Side-chain edits in a minibinder against a Sphaerotilaceae DNA transformation protein

The target is a DNA transformation protein from Sphaerotilaceae, possibly a single domain of it. The binding site spans helices and loops and mixes aliphatic side chains and tryptophans with polar and basic groups.

Target sequence: MPLGPVSAGWLAKVGVHRVADVKARDAVRLYLDVRAIWPAASLNLLWALVALQDGCHWREVAVERRTELLMRLDDLGAAPRRAPSRRPD

Starting binder sequence: MSEEEILKEAKKELDKYFDKMRKKVKSEEDSKALEQLREAMWEDHRREILEQLEEAEEEEEEEQ

Co-folded model of the target and the binder:
């Protein structure tokens, strides 16, 4: 099946049905919940979730809060794979 | 089914979900935020679909 998880309701599956649902939750944890069911989600989703809460553009988040948010991901044990912890080759 | 038709159907499903949320929004700020969120998710999903289609084409070429 070439389309993967095509329901397109990833946010609904994690309990988001309204803008208020995003604003009531921690954006980093929400992003991780989506990543668990939709691995193709990129950091752009995280930026957009935070931007919705902040009332600004997601590119501003990606520039101004990048390090903070990446540290939050690392603290939750979900850091991007920057360090090789797997066997090489 | 063509790549264009596949992308159109996938975007239609994403838009359907966001349309439901947009109908509940009463401020232009929240509407703009939803649009940015949709754009980000569509970019990721579009890329995912195109990568899957490229993998399928490579498999067909190997079988020939």
């Amino acid at each position: 099946m070439p389309l993967g998880p095509v329901s397109a309701g990833w946010l609904a599956k994690v309990g988001v049905h309204r803008v208020a649902d995003v604003k009531a939750r921690d954006a980093v944890r929400l992003y991780l919940d989506v990543r668990a069911i939709w691995p193709a989600a990129s950091l752009n989703l995280l930026w957009a979730l935070v931007a919705l809460q902040d009332g600004c553009h997601w590119r501003e988040v990606a520039v101004e809060r990048r390090t903070e948010l990446l540290m939050r991901l690392d603290d939750l044990g979900a850091a991007p794979r920057r360090a090789p912890s797997r066997r090489p080759d | 089914m063509s790549e264009e038709e596949i992308l159109k159907e996938a975007k239609k499903e994403l838009d359907k979900y966001f349309d439901k949320m947009r109908k509940k929004v009463k401020s232009e700020e929240d509407s703009k935020a939803l649009e940015q969120l949709r754009e980000a998710m569509w970019e990721d999903h579009r890329r995912e679909i195109l990568e899957q289609l490229e993998e399928a084409e490579e498999e067909e070429e190997e079988e020939q």

The 64-residue binder meets the site with two helices joined by a loop. All structures and outcomes here are computed predictions, not measurements. Each variant is made from, and compared with, the best design so far, called the template. Residues belong to the binder unless labelled as the target's.

Variant 1. Relative to the starting template, E13W/E48Y is predicted to make a far poorer binder. In the template, E48 on helix 2 hydrogen-bonds to target W38 and rests against target A40, while E13 on helix 1 only grazes target A8. The variant cannot be placed reliably, so loss of that hydrogen bond is only a possible cause.

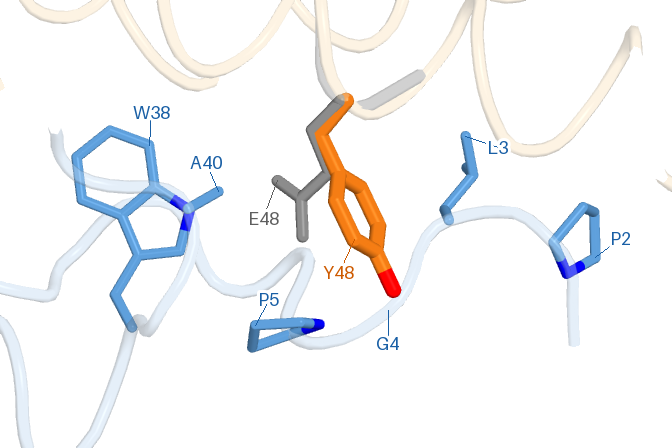
E48Y is overlaid on the template's pose, with the old side chain gray, the new one orange, and target residues, including W38 and A40, blue. Only one of the repeated predictions is pictured each time, with dashes for its possible hydrogen bonds; the text follows the consensus of the predictions, so the two can differ.

Variant 2. For K26E/A40V, predicted binding improves greatly. Loop position 26 makes no stable contact with either side chain. On helix 2, A40 touches only target N44, whereas valine also reaches target L45, A48 and W58. The branched side chain plausibly fills a largely hydrophobic space that alanine leaves open, although the edits are not tested separately. Both are carried forward.

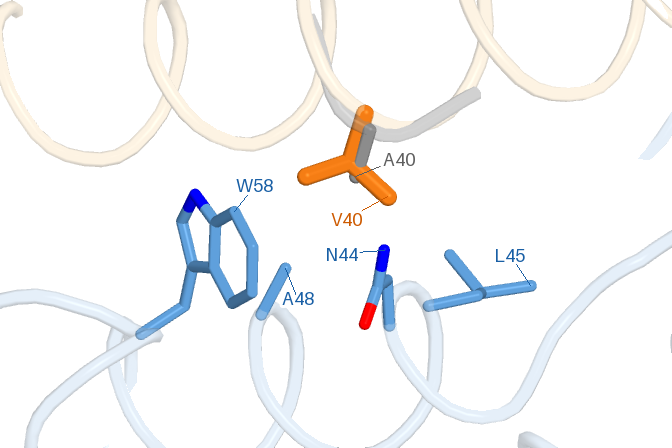
A40V is shown with target N44, L45, A48 and W58.

Variant 3. For Y17V/M21E/H45Y/R47V, the model expects binding to fall. On helix 1, V17 keeps target L11 and gains target H17, but loses target A12 and tyrosine's hydrogen bond to the target V16 backbone. E21 lacks methionine's contact with target V19. On helix 2, position 45 trades target W10 for V6, and position 47 loses only marginal contacts. L14 also leaves target A8, suggesting looser packing along helix 1. The template is kept.

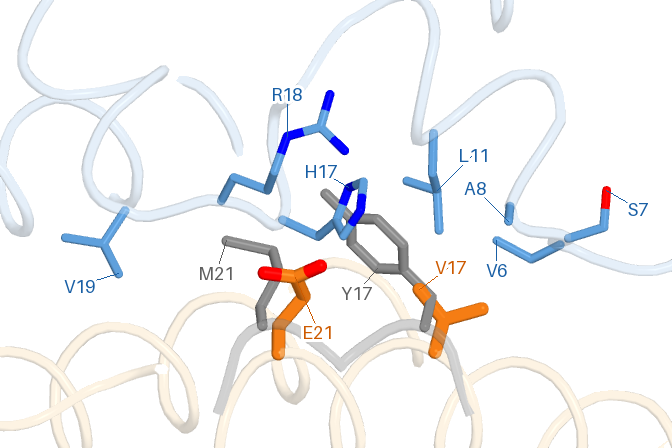
Y17V/M21E is shown with target L11, H17, R18 and V19.

Variant 4. The E9A/D19N variant is predicted to bind about as tightly as the template. Neither helix 1 position engages the target before or after, which probably explains why removing the charges matters little. The edits are not retained.

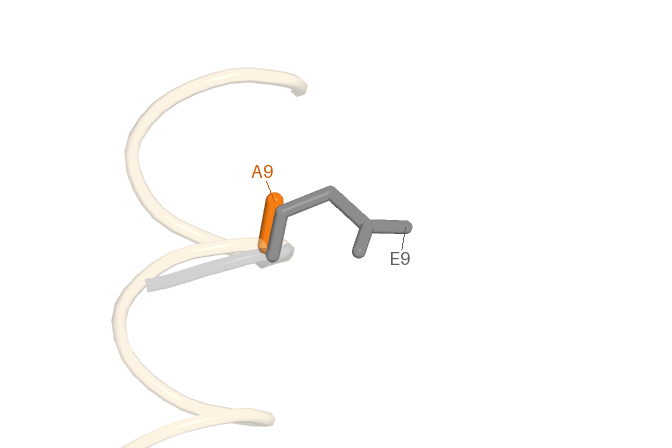
E9A is shown, with no target residue near enough to draw.

Variant 5. M41W/E48A leaves a much weaker binder in the model. On helix 2, W41 keeps methionine's contacts with target L11, W38 and L45 and adds target W10 and V34. However, A48 cannot hydrogen-bond to target W38, and L37, D44 and H45 lose target L11, A41 and W10, respectively. The missing bond, crowding by the indole, or both may outweigh the added packing. The template stands.

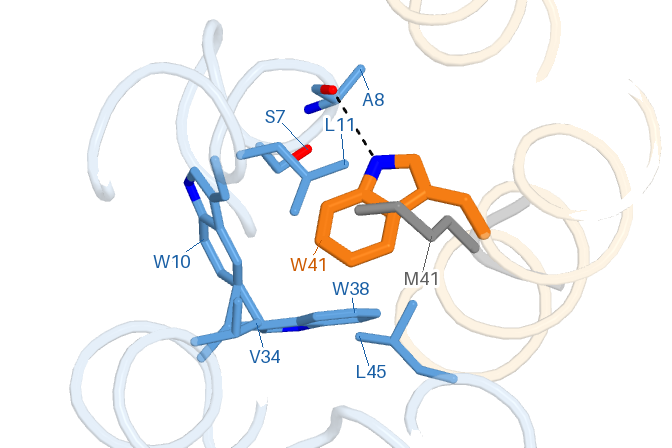
M41W is shown with target W10, L11, V34, W38 and L45.

Variant 6. Compared with the template, E9A/E13A gives a far poorer predicted binder. The two helix 1 glutamates have little or no target contact, yet the variant docks differently, with A13 against target E64 and A9 brushing target V63. The original contacts do not explain this shift, and the variant is dropped.

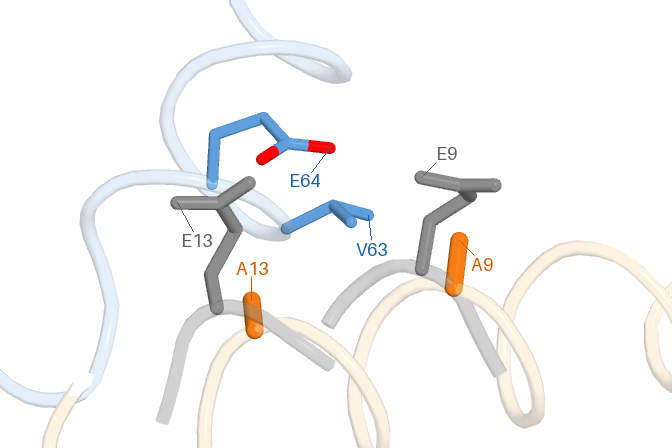
E9A/E13A is shown near target V63 and E64, with the template overlaid on the new pose.

Variant 7. For Y17Q/M21Y/D44S/E48K, modelled binding is essentially unchanged. Q17 moves to target A8 and G9 and gives up the backbone hydrogen bond, while Y21, a helical turn away, bonds to the backbone of target A12 and V16. On helix 2, S44 keeps a hydrogen bond to target S42 but loses the one to its backbone. K48 still touches target A40 without bonding to target W38. Gains at position 21 may offset these losses. The template remains.

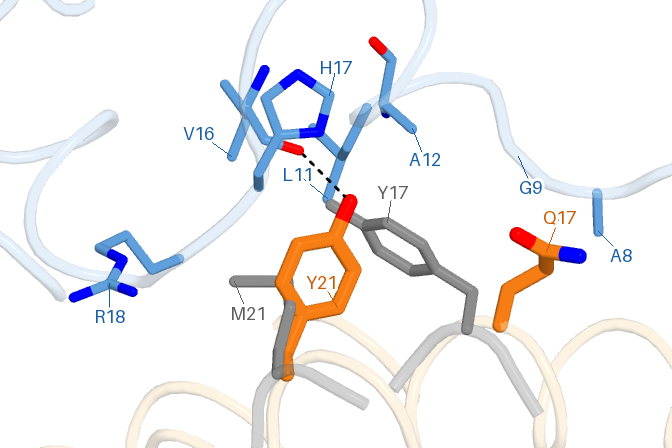
Y17Q/M21Y is shown with target A8, G9, A12, V16, H17 and R18.

Variant 8. For Y17F/H45W, the model expects binding to hold. F17 lacks the hydroxyl that bonds to target V16 but still lies against target L11 and A12, suggesting that the ring may matter more. W45 extends histidine's contact with target W10 to target V6, A8 and W38. The edits could be individually neutral or could cancel, and the pair is not adopted.

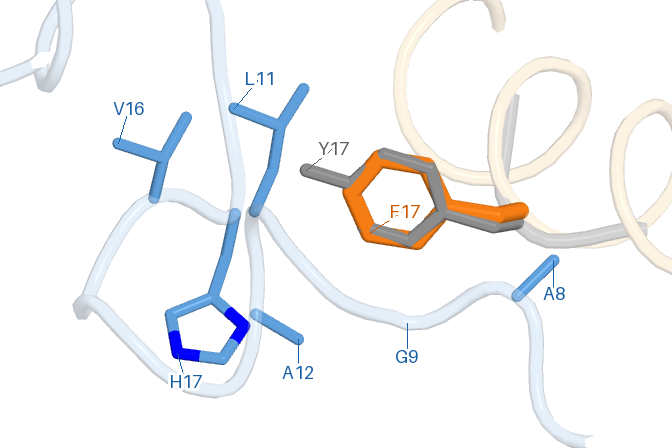
Y17F is shown with target L11, A12 and V16.

Variant 9. The E13D/L37V/D44G/R47Q variant is computed to bind less tightly than the template. On helix 2, the shorter V37 touches target A48 instead of target L11 and L49. G44 loses aspartate's hydrogen bonds to target S42, and glycine also tends to destabilize helices. Positions 13 and 47 have marginal contacts at most, making 37 and 44 the likelier causes. No edit is kept.

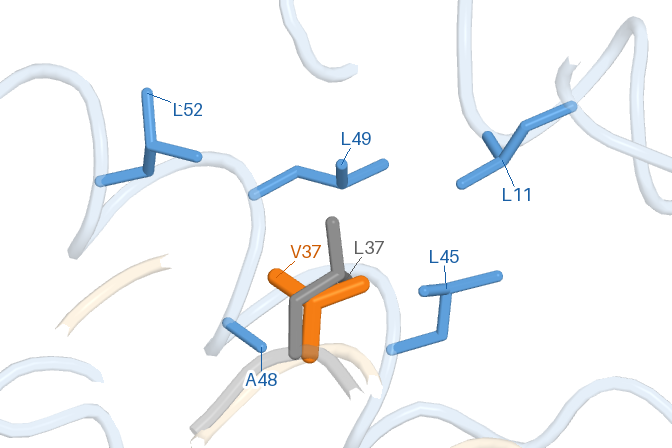
L37V is shown with target L11, A48 and L49.

Variant 10. E13A/Y17F/V25A/Q52K yields a stronger predicted binder. On helix 2, K52 reaches target M1, where the template's glutamine has no stable partner; lysine's methylene chain may suit that nonpolar residue. F17 keeps target L11 and A12 without the backbone hydrogen bond, A13 still grazes target A8, and loop residue A25 loses a faint contact with target V19. H45 also gains target W38. No single edit can be credited, and all four enter the template.

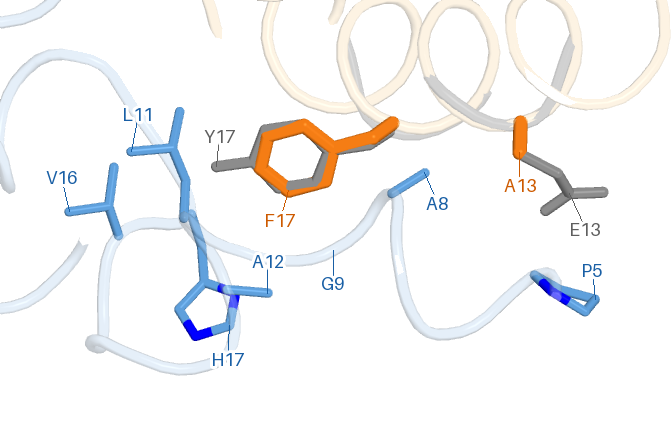
E13A/Y17F is shown with target A8, L11, A12 and V16.

Variant 11. Relative to the new template, E9A/K11R makes an equivalent binder in the model. Both helix 1 positions stay off the interface, and a new contact between L53 and target L3 brings no evident benefit. Alanines at 9 and 13 coexist here, so their cost in variant 6 seems to depend on the surrounding sequence. The template is unchanged.

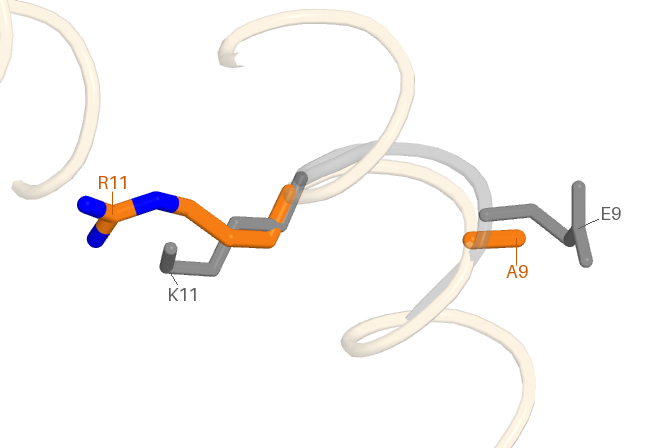
E9A/K11R is shown, with no target residue within drawing range.

Variant 12. For M21E/I49Y, predicted binding deteriorates sharply. E21 keeps target R18 but loses target H17, and Y49 on helix 2 loses isoleucine's glancing contact with target M1. K24, D30 and M41 also part from target R18, V19 and W38, respectively. Together with variant 3, this suggests that glutamate replaces methionine's packing poorly even beside an arginine, though I49Y may contribute. Both edits are discarded.

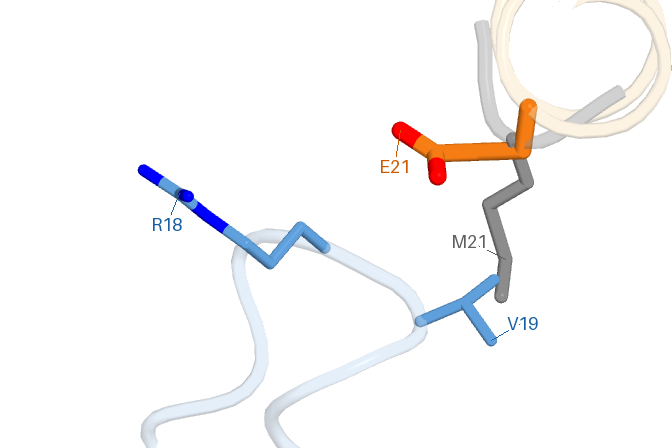
M21E is shown near target R18 and V19, with the template overlaid on the new pose.

Variant 13. For I6V/L37G/E48L/K52M, the model expects binding to fall steeply. In the template, L37 meets target L49, E48 bonds to target W38, K52 touches target M1, and I6 on helix 1 skims target L3. No dependable pose emerges for the variant, but removing both the leucine side chain at 37 and the carboxylate at 48 is a plausible cause. The template is kept.

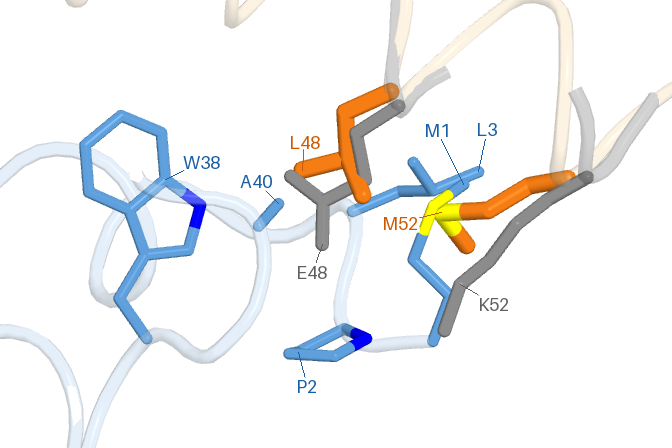
E48L/K52M is overlaid on the template's pose near target M1, W38 and A40.

Variant 14. The E26G/L34K/L37F/E48L variant is predicted to bind far less tightly. In this template, loop residue E26 forms a salt bridge with target R18, and L34 on helix 2 lies against target V19. The edits remove the carboxylates at 26 and 48, put a charge at a hydrophobic contact and enlarge residue 37. Any of these could be costly, but the variant's placement is too uncertain to tell. It is set aside.

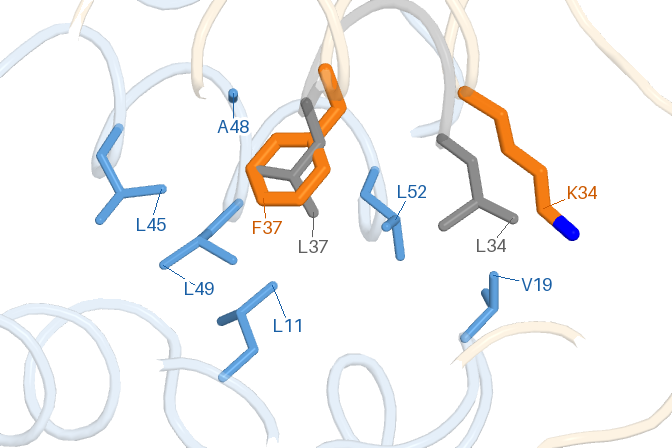
L34K/L37F is overlaid on the template's pose near target L11, V19, L49 and L52.

Variant 15. F17Y/A33M/R47W/E48G leaves the binder much weaker by prediction. Y17 restores the hydrogen bond to target V16, M33 on helix 2 keeps target L52 and adds target G55, and W47 finds no stable partner. G48 loses the bond to target W38, from which M41 and H45 also withdraw. Losses around this tryptophan appear to outweigh the gains, and the template stands.

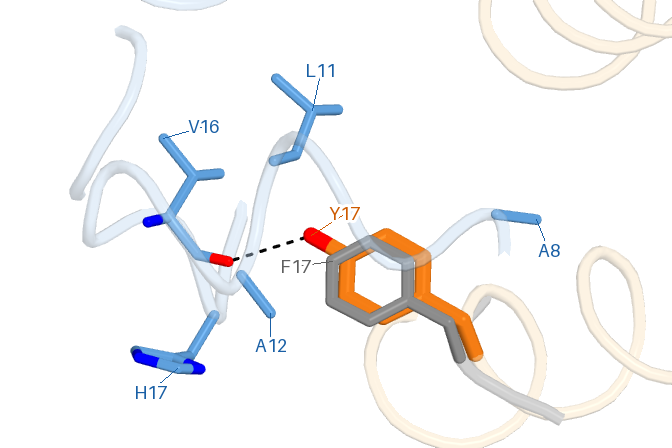
F17Y is shown with target L11, A12 and V16.

Variant 16. Against the template, E9A/H45W gives an equivalent predicted binder. Position 9 remains out of contact, and W45 adds target A8 to histidine's partners, target W10 and W38. The smaller ring may already supply the useful packing. Neither edit is adopted.

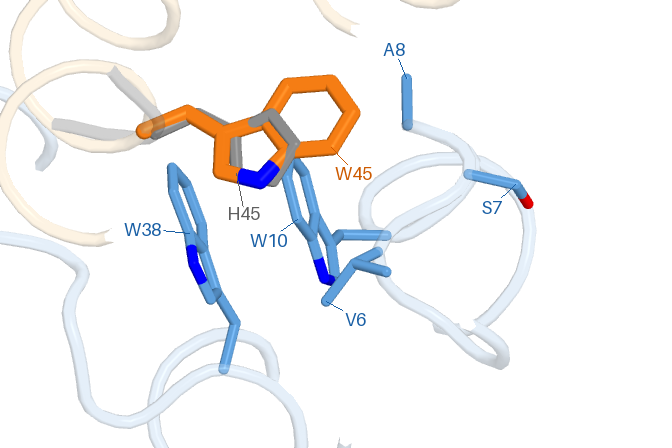
H45W is shown with target A8, W10 and W38.

Variant 17. For H45W/E59A, computed binding stays about the same. W45 again adds target A8 while keeping target W10 and W38, and position 59, late in helix 2, has no stable contact before or after. The larger ring seems tolerated without benefit, and the template is retained.

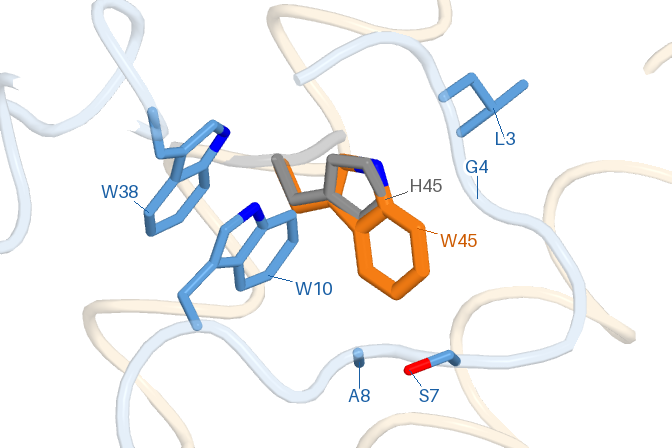
H45W is shown with target L3, A8, W10 and W38.

The best design overall is variant 10, which carries E13A/Y17F/V25A/K26E/A40V/Q52K and is predicted to bind far better than the starting binder.

Final binder sequence: MSEEEILKEAKKALDKFFDKMRKKAESEEDSKALEQLREVMWEDHRREILEKLEEAEEEEEEEQ

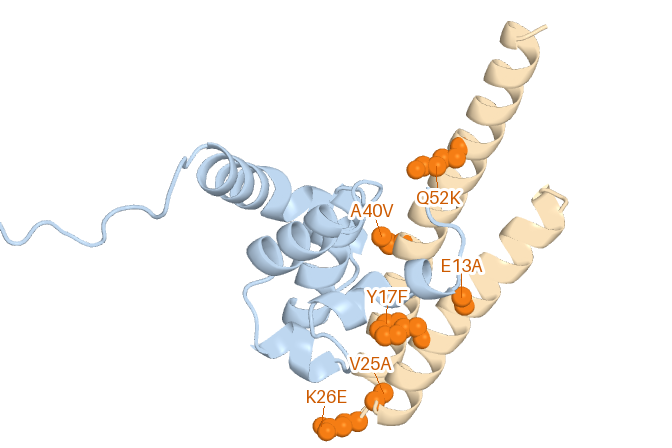
The final complex is shown with the target pale blue, the binder pale orange, and side chains that differ from the start as orange spheres.

The predictions favor a hydrophobic face on helix 2, formed by A33, L34, L37, V40 and M41. Valine at 40, against target N44, L45, A48 and W58, accompanies the largest predicted gain. Further along, they favor a hydrogen-bonding side chain at 44 for target S42, histidine or tryptophan at 45 for target W10 and W38, and glutamate at 48 for target W38. On helix 1, they favor an aromatic ring at 17 over target L11 and A12, and a sizeable uncharged residue at 21 beside target H17 and R18. At the edges, E26 and D30 form salt bridges with target R18 and K23, and K52 meets target M1.

The predictions disfavor glutamate at 21, lysine at 34, replacement of L37, tryptophan at 41, glycine at 44, and tyrosine, alanine, leucine or glycine at 48, where lysine is tolerated in one combination. Every variant combines edits, so these preferences remain inferences. Across the series, preserving the contacts around target W38 appears more valuable than adding bulk.